# Side-chain replacements in an antibody Fv against nucleoside diphosphate kinase

The target is nucleoside diphosphate kinase from the Cyanobacteriota/Melainabacteria group.

Target sequence: MPEKTFFLIKPDGVARRLEEEIFDRVEKGGLKIVLRKKTVLTLEQAGNLYKPHFGKEFYPGLIEFITSGPVIACVVEGEQAVYYLRNLMGDTDPLKAKPGTIRGDLREDEVINNHGSIKNLVHGSDSPDSAEREIAIFFKEINL

Starting Fv, with heavy chain (HC) and light chain (LC) each numbered sequentially: VH: QITLKESGPTLVKPTQTLTLTCTVSGFTQSYYGYHWIRQPPGKALEWLGVIYYADSKHYNAAFMSRLTITKDNSKNQVVLTMNNMDPVDTATYYCARDGGSDGALAYWGQGTLVTVSS VL: DIQMTQSPSSLSASVGDRVTITCKASQDIYGFVAWYQQKPGKAPKLLIYDASERFTGVPDRFSGSGYGTDFTFTISSLQPEDIATYFCQQTLDLPLTFGQGTKLEIK

Here is the predicted structure of the unmutated complex.
């Protein structure tokens, strides 16, 4: 079975209508989007997603941002999908993200949102264990 | 430039199995969902189910016991199979492709009327 | 399942009139509403998605608004070619569900 990872287009990416551009880049990178769901995160979902950051100074702004508008939650699969998806995404700081990456090519001039967090378009799981946990937050109840 | 076209029988007897094929012309990407929807004469649209390029599927629970959606990527075809047809299943059947991000159905086939009668 | 209740079921108006159709969702669906036009014997055409966004090629006279449970579709100045049935659809959850339709006729 190909490796699966969790992928999320954040409110800034959806508000800018970047979904198809981002999906095209993921597929061009050799990965496939196998499940997707457009939704607005509840506080519970956001808290579960960002649980590893609980207690950090930037955490409240992160929760406010990720719940501020529509997102696209996805399951992406492919060979070493956790690693290659994060490589396609680029550096967490869009100003440091290299050309050819999602964040590098599509960043805004102003990379801090009104909630004090970084506008970096996408989220991808940082490990296979994180991928399993994050997928379960959003797709456990969908028969796909 | 994407086009979808439904094909298959227009008359089916009660208890028989309906098989409809949606042929998709033009290029397709894995993140699009391909949906089947039907419309009984004079009634609202009913969503039947969706299949994605990587074979992920979801069915309307009301039809789940007798509904199968499959696809053949090499032929760009999506296939609906519905068992145990009944006269109440008389409807126009559509295939549609979503926009790739949500469940809004951006492109539709022309539809095919299937009549179920003895 | 999310129920979409549409009103009115039919409507008669004159060319140039402003036409308004409403749709109510049985639960909060945020802005996740699409609107379709269906002419007799034809497949539906997508007009509006995300409550207020016009699909490609859709004339400016078609618009949508609303958030939460109450949604409005408007034709600002009715044209003869707008004779059709119009449907709302929620796009939040599967199964996708549709309003029962509003048949629009020209006087």

All structures and binding effects described here are computed, and only experiments could confirm them.

## 1. HC A54->G

After HC A54->G, the binder is predicted to hold the target about as tightly as the starting design does. In CDR-H2, the alanine methyl group rests against V34 on a target strand. Glycine lacks that group and only grazes the valine, which suggests that this small hydrophobic contact contributes little. The starting design remains the incumbent, the best design so far and the parent of the next variant.

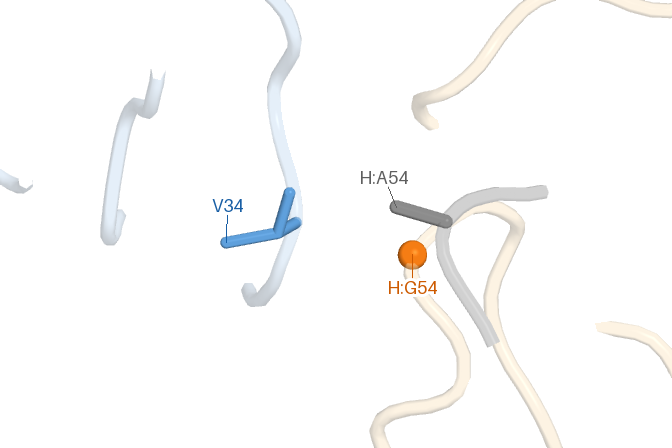
HC A54->G beside target V34, with the old side chain in gray, the new residue in orange and the target in blue. Only one of the repeated predictions is pictured each time, with dashes for its possible hydrogen bonds; the text follows the consensus of the predictions, so the two can differ.

## 2. LC L92->S

LC L92->S is a large loss for predicted binding. The CDR-L3 leucine makes only glancing contact with target K38 and T39, yet the serine variant cannot be placed reliably on the target. Such light contacts do not explain so large an effect. Leucine may help support the neighboring loops in a way that a small polar residue cannot. The incumbent keeps it.

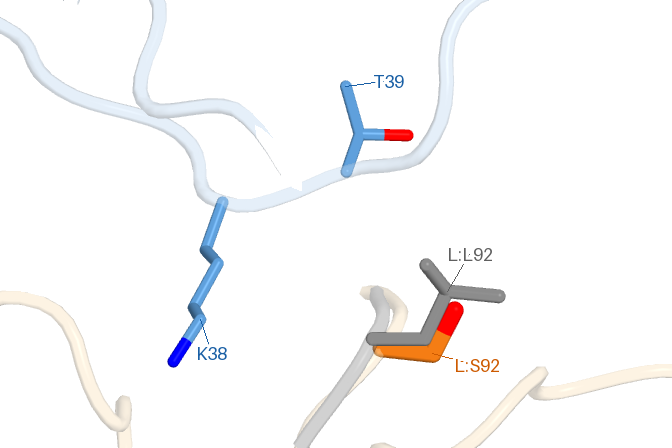
LC L92->S near target K38 and T39, with the variant overlaid on the earlier design's pose.

## 3. HC D98->L + HC G99->Y

Given HC D98->L + HC G99->Y, computed binding drops sharply. In the incumbent's CDR-H3, D98 forms a salt bridge with target R36, and G99 lies at the edge of contact with target E20. The variant has no well-defined binding position. Leucine removes the charge that complements the arginine, while tyrosine puts a large ring where there was no side chain. Either could be responsible, and neither is carried forward.

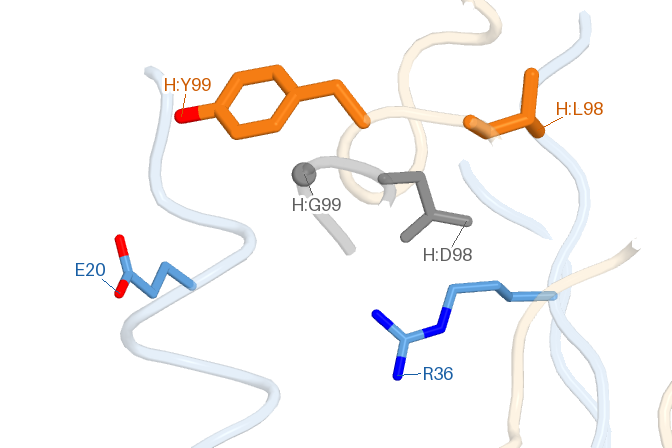
HC D98->L + HC G99->Y with target E20 and R36.

## 4. HC G100->Q

For complex formation, the expected consequence of HC G100->Q is a large loss. This CDR-H3 glycine hydrogen-bonds to target R36 through its backbone, and with glutamine in its place the arrangement of the complex becomes uncertain. Glutamine has the same backbone groups, so a plausible explanation is that its side chain crowds the site or disfavors the loop shape that presents them. Glycine stays.

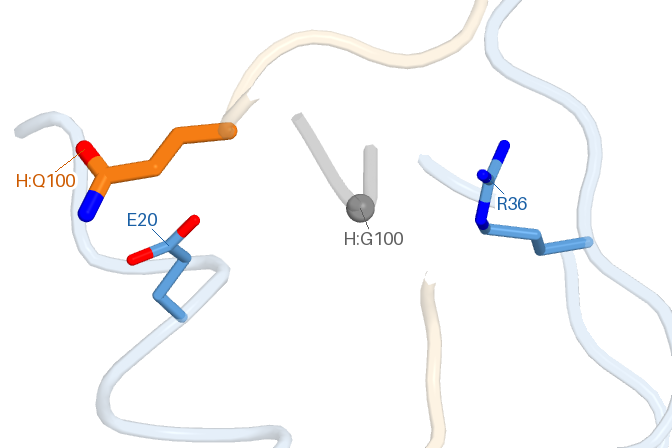
HC G100->Q near target E20 and R36, with the variant superimposed on the earlier design's pose.

## 5. HC D98->W + LC D93->Q

In the HC D98->W + LC D93->Q variant, predicted recognition of the target is far poorer. Tryptophan cannot reproduce the salt bridge from HC D98 to target R36, whereas LC D93, in CDR-L3, has only a marginal contact with target K37 to lose. The old contacts make the HC replacement the likelier cause, but this variant yields no dependable complex and does not separate the two. The incumbent is unchanged.

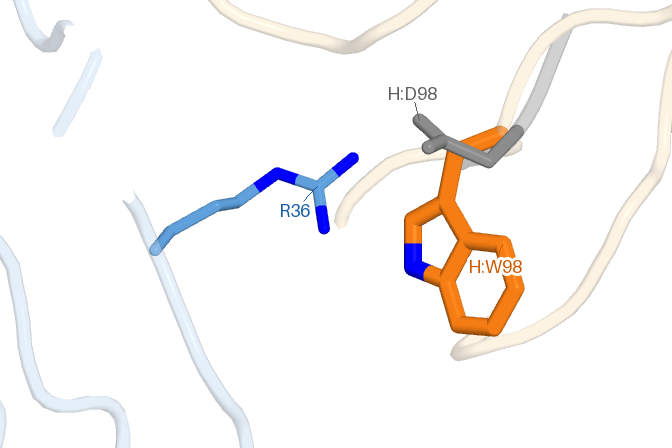
HC D98->W from the paired replacement, shown with target R36 on the earlier design's pose.

## 6. HC D98->W

In the model, HC D98->W alone appears to leave the binder much worse at binding the target. The aspartate that pairs with target R36 is gone, and again no clear binding position emerges. Tryptophan is therefore sufficient for a large loss without LC D93->Q, whose own effect remains unknown. Like leucine in variant 3, it is uncharged and bulkier than aspartate, so lost charge, crowding or both may be at work. HC D98 is retained.

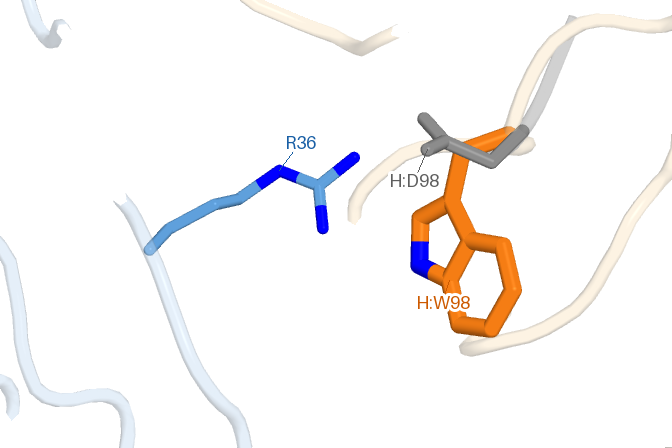
HC D98->W beside target R36, with the variant overlaid on the earlier design's pose.

## 7. HC Q29->R

After HC Q29->R, the binder is predicted to grip the target more tightly than the incumbent does. The CDR-H1 glutamine only brushes target D24 and E27, acidic residues about one helical turn apart. Arginine lies against both and forms a salt bridge with D24. Its longer reach and positive charge probably suit this negative face of the helix. This variant becomes the incumbent.

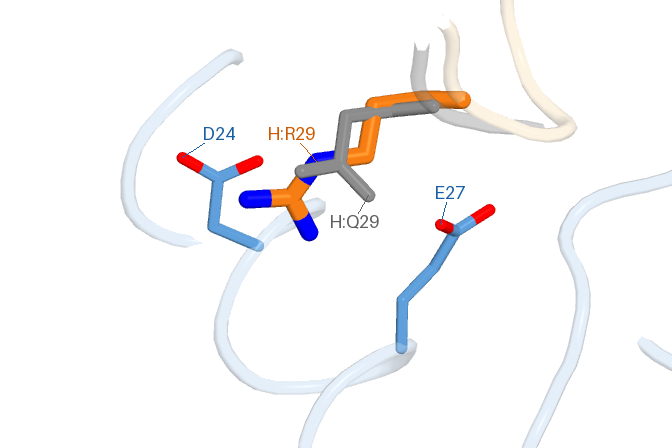
HC Q29->R with target D24 and E27.

## 8. HC G33->A + HC A54->G

HC G33->A + HC A54->G is a gain for modelled binding. HC position 33, in CDR-H1, has only slight contact with target R36 as either glycine or alanine. HC position 54 gives up most of its contact with target V34, and elsewhere LC L92 loses packing against target T39. These contacts do not account for the gain.

HC A54->G made no appreciable difference in variant 1, which hints that HC A33 helps, perhaps by steadying its loop. However, that alanine is not tested alone and the background now includes HC R29, so the credit belongs to the pair. Both replacements enter the incumbent.

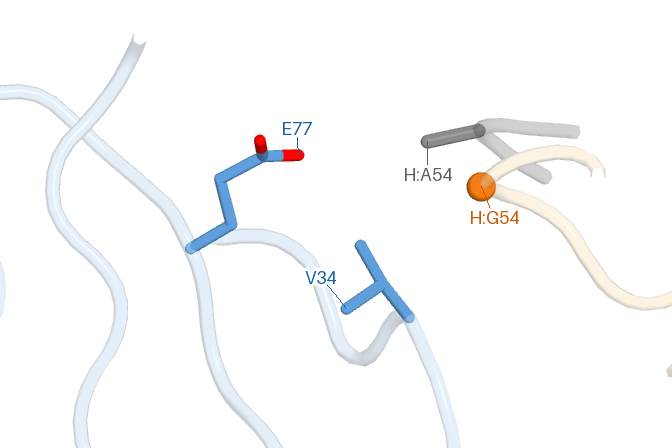
HC A54->G from the paired replacement, with target V34 and E77.

## 9. LC Y30->L

With LC Y30->L, predicted binding falls steeply. The CDR-L1 tyrosine sits against V40 in a target loop. In the variant, the Fv adopts a different pose and the leucine meets target G100 instead. Leucine is still hydrophobic, so the broad aromatic ring or its hydroxyl may be what helps hold the original arrangement. The incumbent keeps tyrosine.

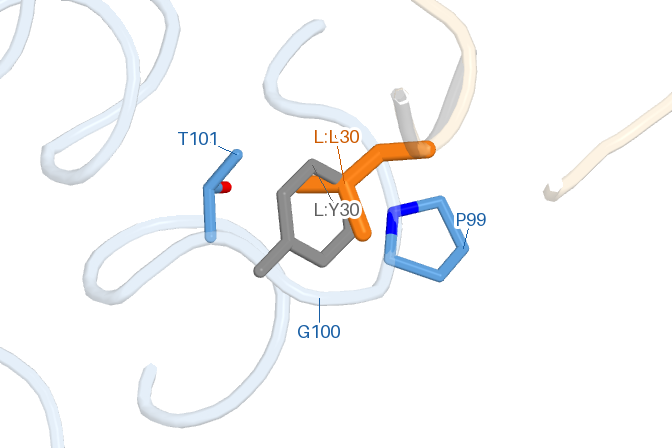
LC Y30->L with target P99, G100 and T101, the earlier binder being overlaid on the variant's pose.

## 10. HC S30->Y

The computed effect of HC S30->Y on complex formation is a large loss. This CDR-H1 serine hydrogen-bonds to target E27 through both backbone and side chain, lies against target K32, and hydrogen-bonds to the backbone of target I33. Tyrosine keeps the backbone bond and rests against E27 but loses the other interactions. Both residues carry a hydroxyl, yet serine's short side chain seems to place it where it can link the target's helix and strand. Serine stays.

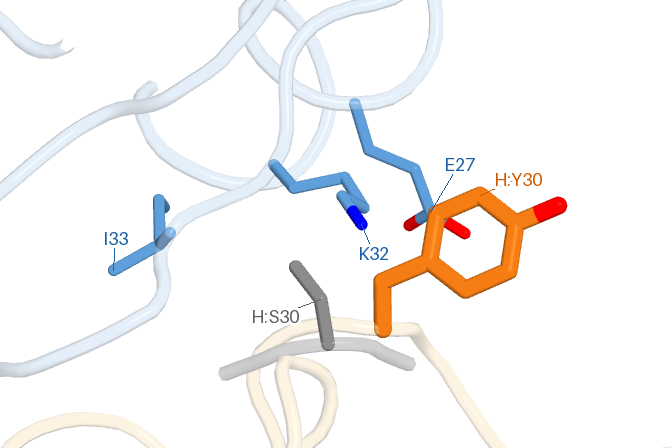
HC S30->Y with target E27, K32 and I33.

## 11. HC Y52->D

In the HC Y52->D variant, recognition of the target is expected to be far poorer. This CDR-H2 tyrosine, which contacts target R36 in the starting design, lies against target L35 in the incumbent. With aspartate, the Fv has no trustworthy placement. A short charged group probably cannot cover the nonpolar surface as the ring does, and it is costly to remove from water. The replacement is dropped.

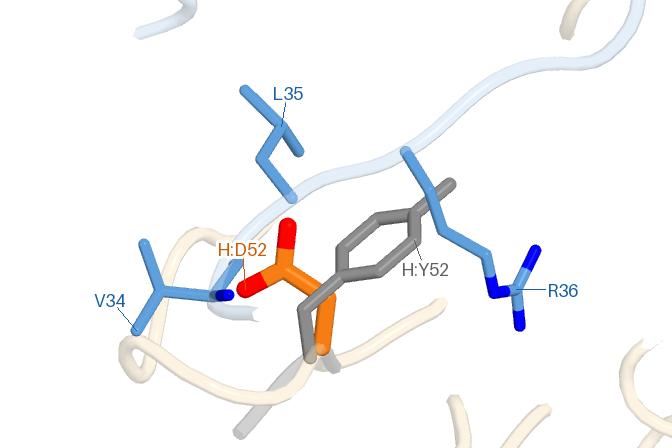
HC Y52->D near target V34, L35 and R36, with the variant set on the earlier design's pose.

## 12. HC A33->G + HC D98->Y

In the model, HC A33->G + HC D98->Y appears to make the Fv a much weaker binder. The first replacement undoes part of variant 8 at a position just within reach of target R36, and the second removes the salt bridge to that arginine. No reliable complex is obtained. The result agrees with the other losses of HC D98, although the reversion may also contribute. Neither replacement is kept.

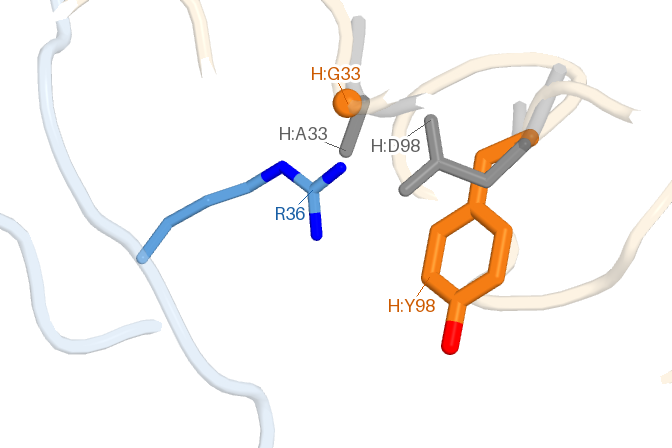
HC A33->G + HC D98->Y near target R36, with the variant overlaid on the earlier design's pose.

## 13. HC Y31->D

After HC Y31->D, the binder is predicted to hold the target far more loosely than the incumbent does. This CDR-H1 tyrosine nestles against target F23, E27 and I33, hydrogen-bonds to target D24, and reaches target R36 with a backbone hydrogen bond. The variant's position on the target is unresolved. Aspartate probably both forfeits the ring's packing and brings a negative charge close to an acidic helix. Tyrosine is retained.

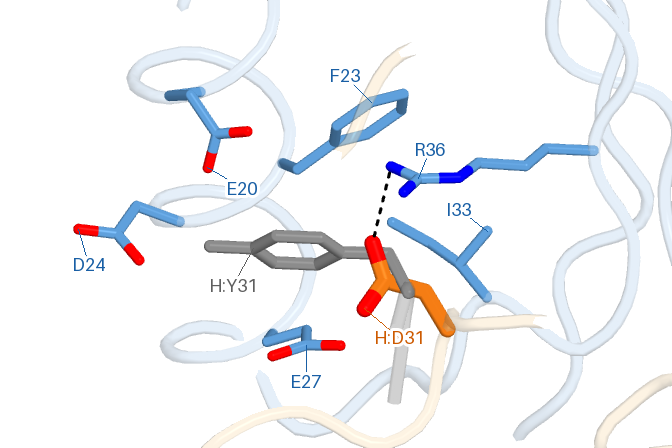
HC Y31->D with target E20, F23, D24, E27, I33 and R36.

## 14. HC G103->D

HC G103->D is a gain for predicted binding. The CDR-H3 glycine has no persistent contact with the target, whereas aspartate forms a salt bridge with target R36 alongside that of HC D98. Arginine's guanidinium group can engage several partners at once, and the added pairing apparently outweighs the loss of contact between LC F32 and target V40. This variant becomes the incumbent.

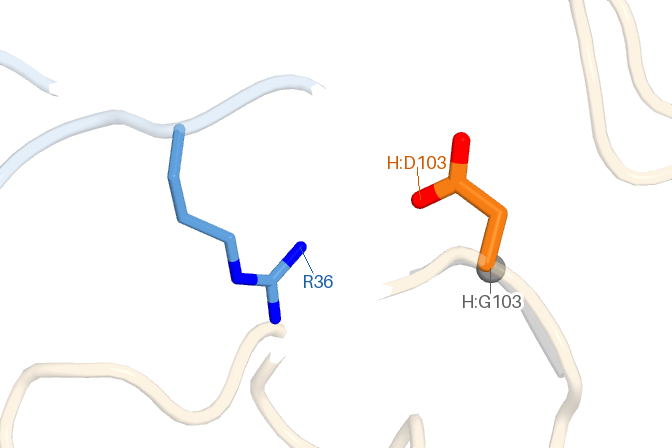
HC G103->D with target R36.

## The best design and what the target wants

Variant 14 is the best of the series. It carries HC Q29->R + HC G33->A + HC A54->G + HC G103->D, and its predicted binding is far better than that of the starting design.

Final Fv: VH: QITLKESGPTLVKPTQTLTLTCTVSGFTRSYYAYHWIRQPPGKALEWLGVIYYGDSKHYNAAFMSRLTITKDNSKNQVVLTMNNMDPVDTATYYCARDGGSDDALAYWGQGTLVTVSS VL: DIQMTQSPSSLSASVGDRVTITCKASQDIYGFVAWYQQKPGKAPKLLIYDASERFTGVPDRFSGSGYGTDFTFTISSLQPEDIATYFCQQTLDLPLTFGQGTKLEIK

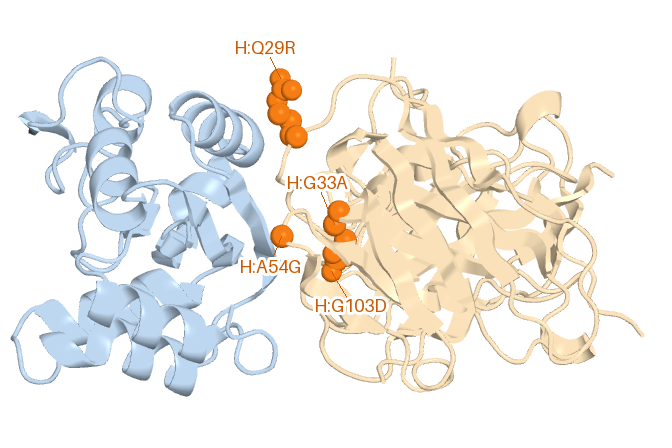
The final complex, with the target in pale blue, the binder in pale orange and side chains that differ from the start as orange spheres.

The predictions favor a binder organized around target R36, with aspartates at HC 98 and 103 to pair with its charge and glycine at HC 100 to offer a backbone hydrogen bond. Along the helix bearing target D24 and E27, they favor a long positive side chain at HC 29, a small hydroxyl residue at HC 30 and tyrosine at HC 31. Tyrosines are also preferred at HC 52, against target L35, and at LC 30, against target V40. Leucine at LC 92 and the combination of HC A33 with HC G54 are favored for reasons the contacts leave open.

The modelled interface also includes salt bridges from LC D50 to target R17 and K38 and from LC E53 to target R17. LC F32 lies against target K38, T39 and P70, and HC Y53 against target K32 and V34. No variant tests these binder positions.

The predictions argue against bulky uncharged residues at HC 98, larger side chains at HC 30 or 100, aspartate in place of the rings at HC 31 or 52, and smaller side chains at LC 30 or 92. They favor adding charge where a lightly engaged position can reach an opposite charge on the target.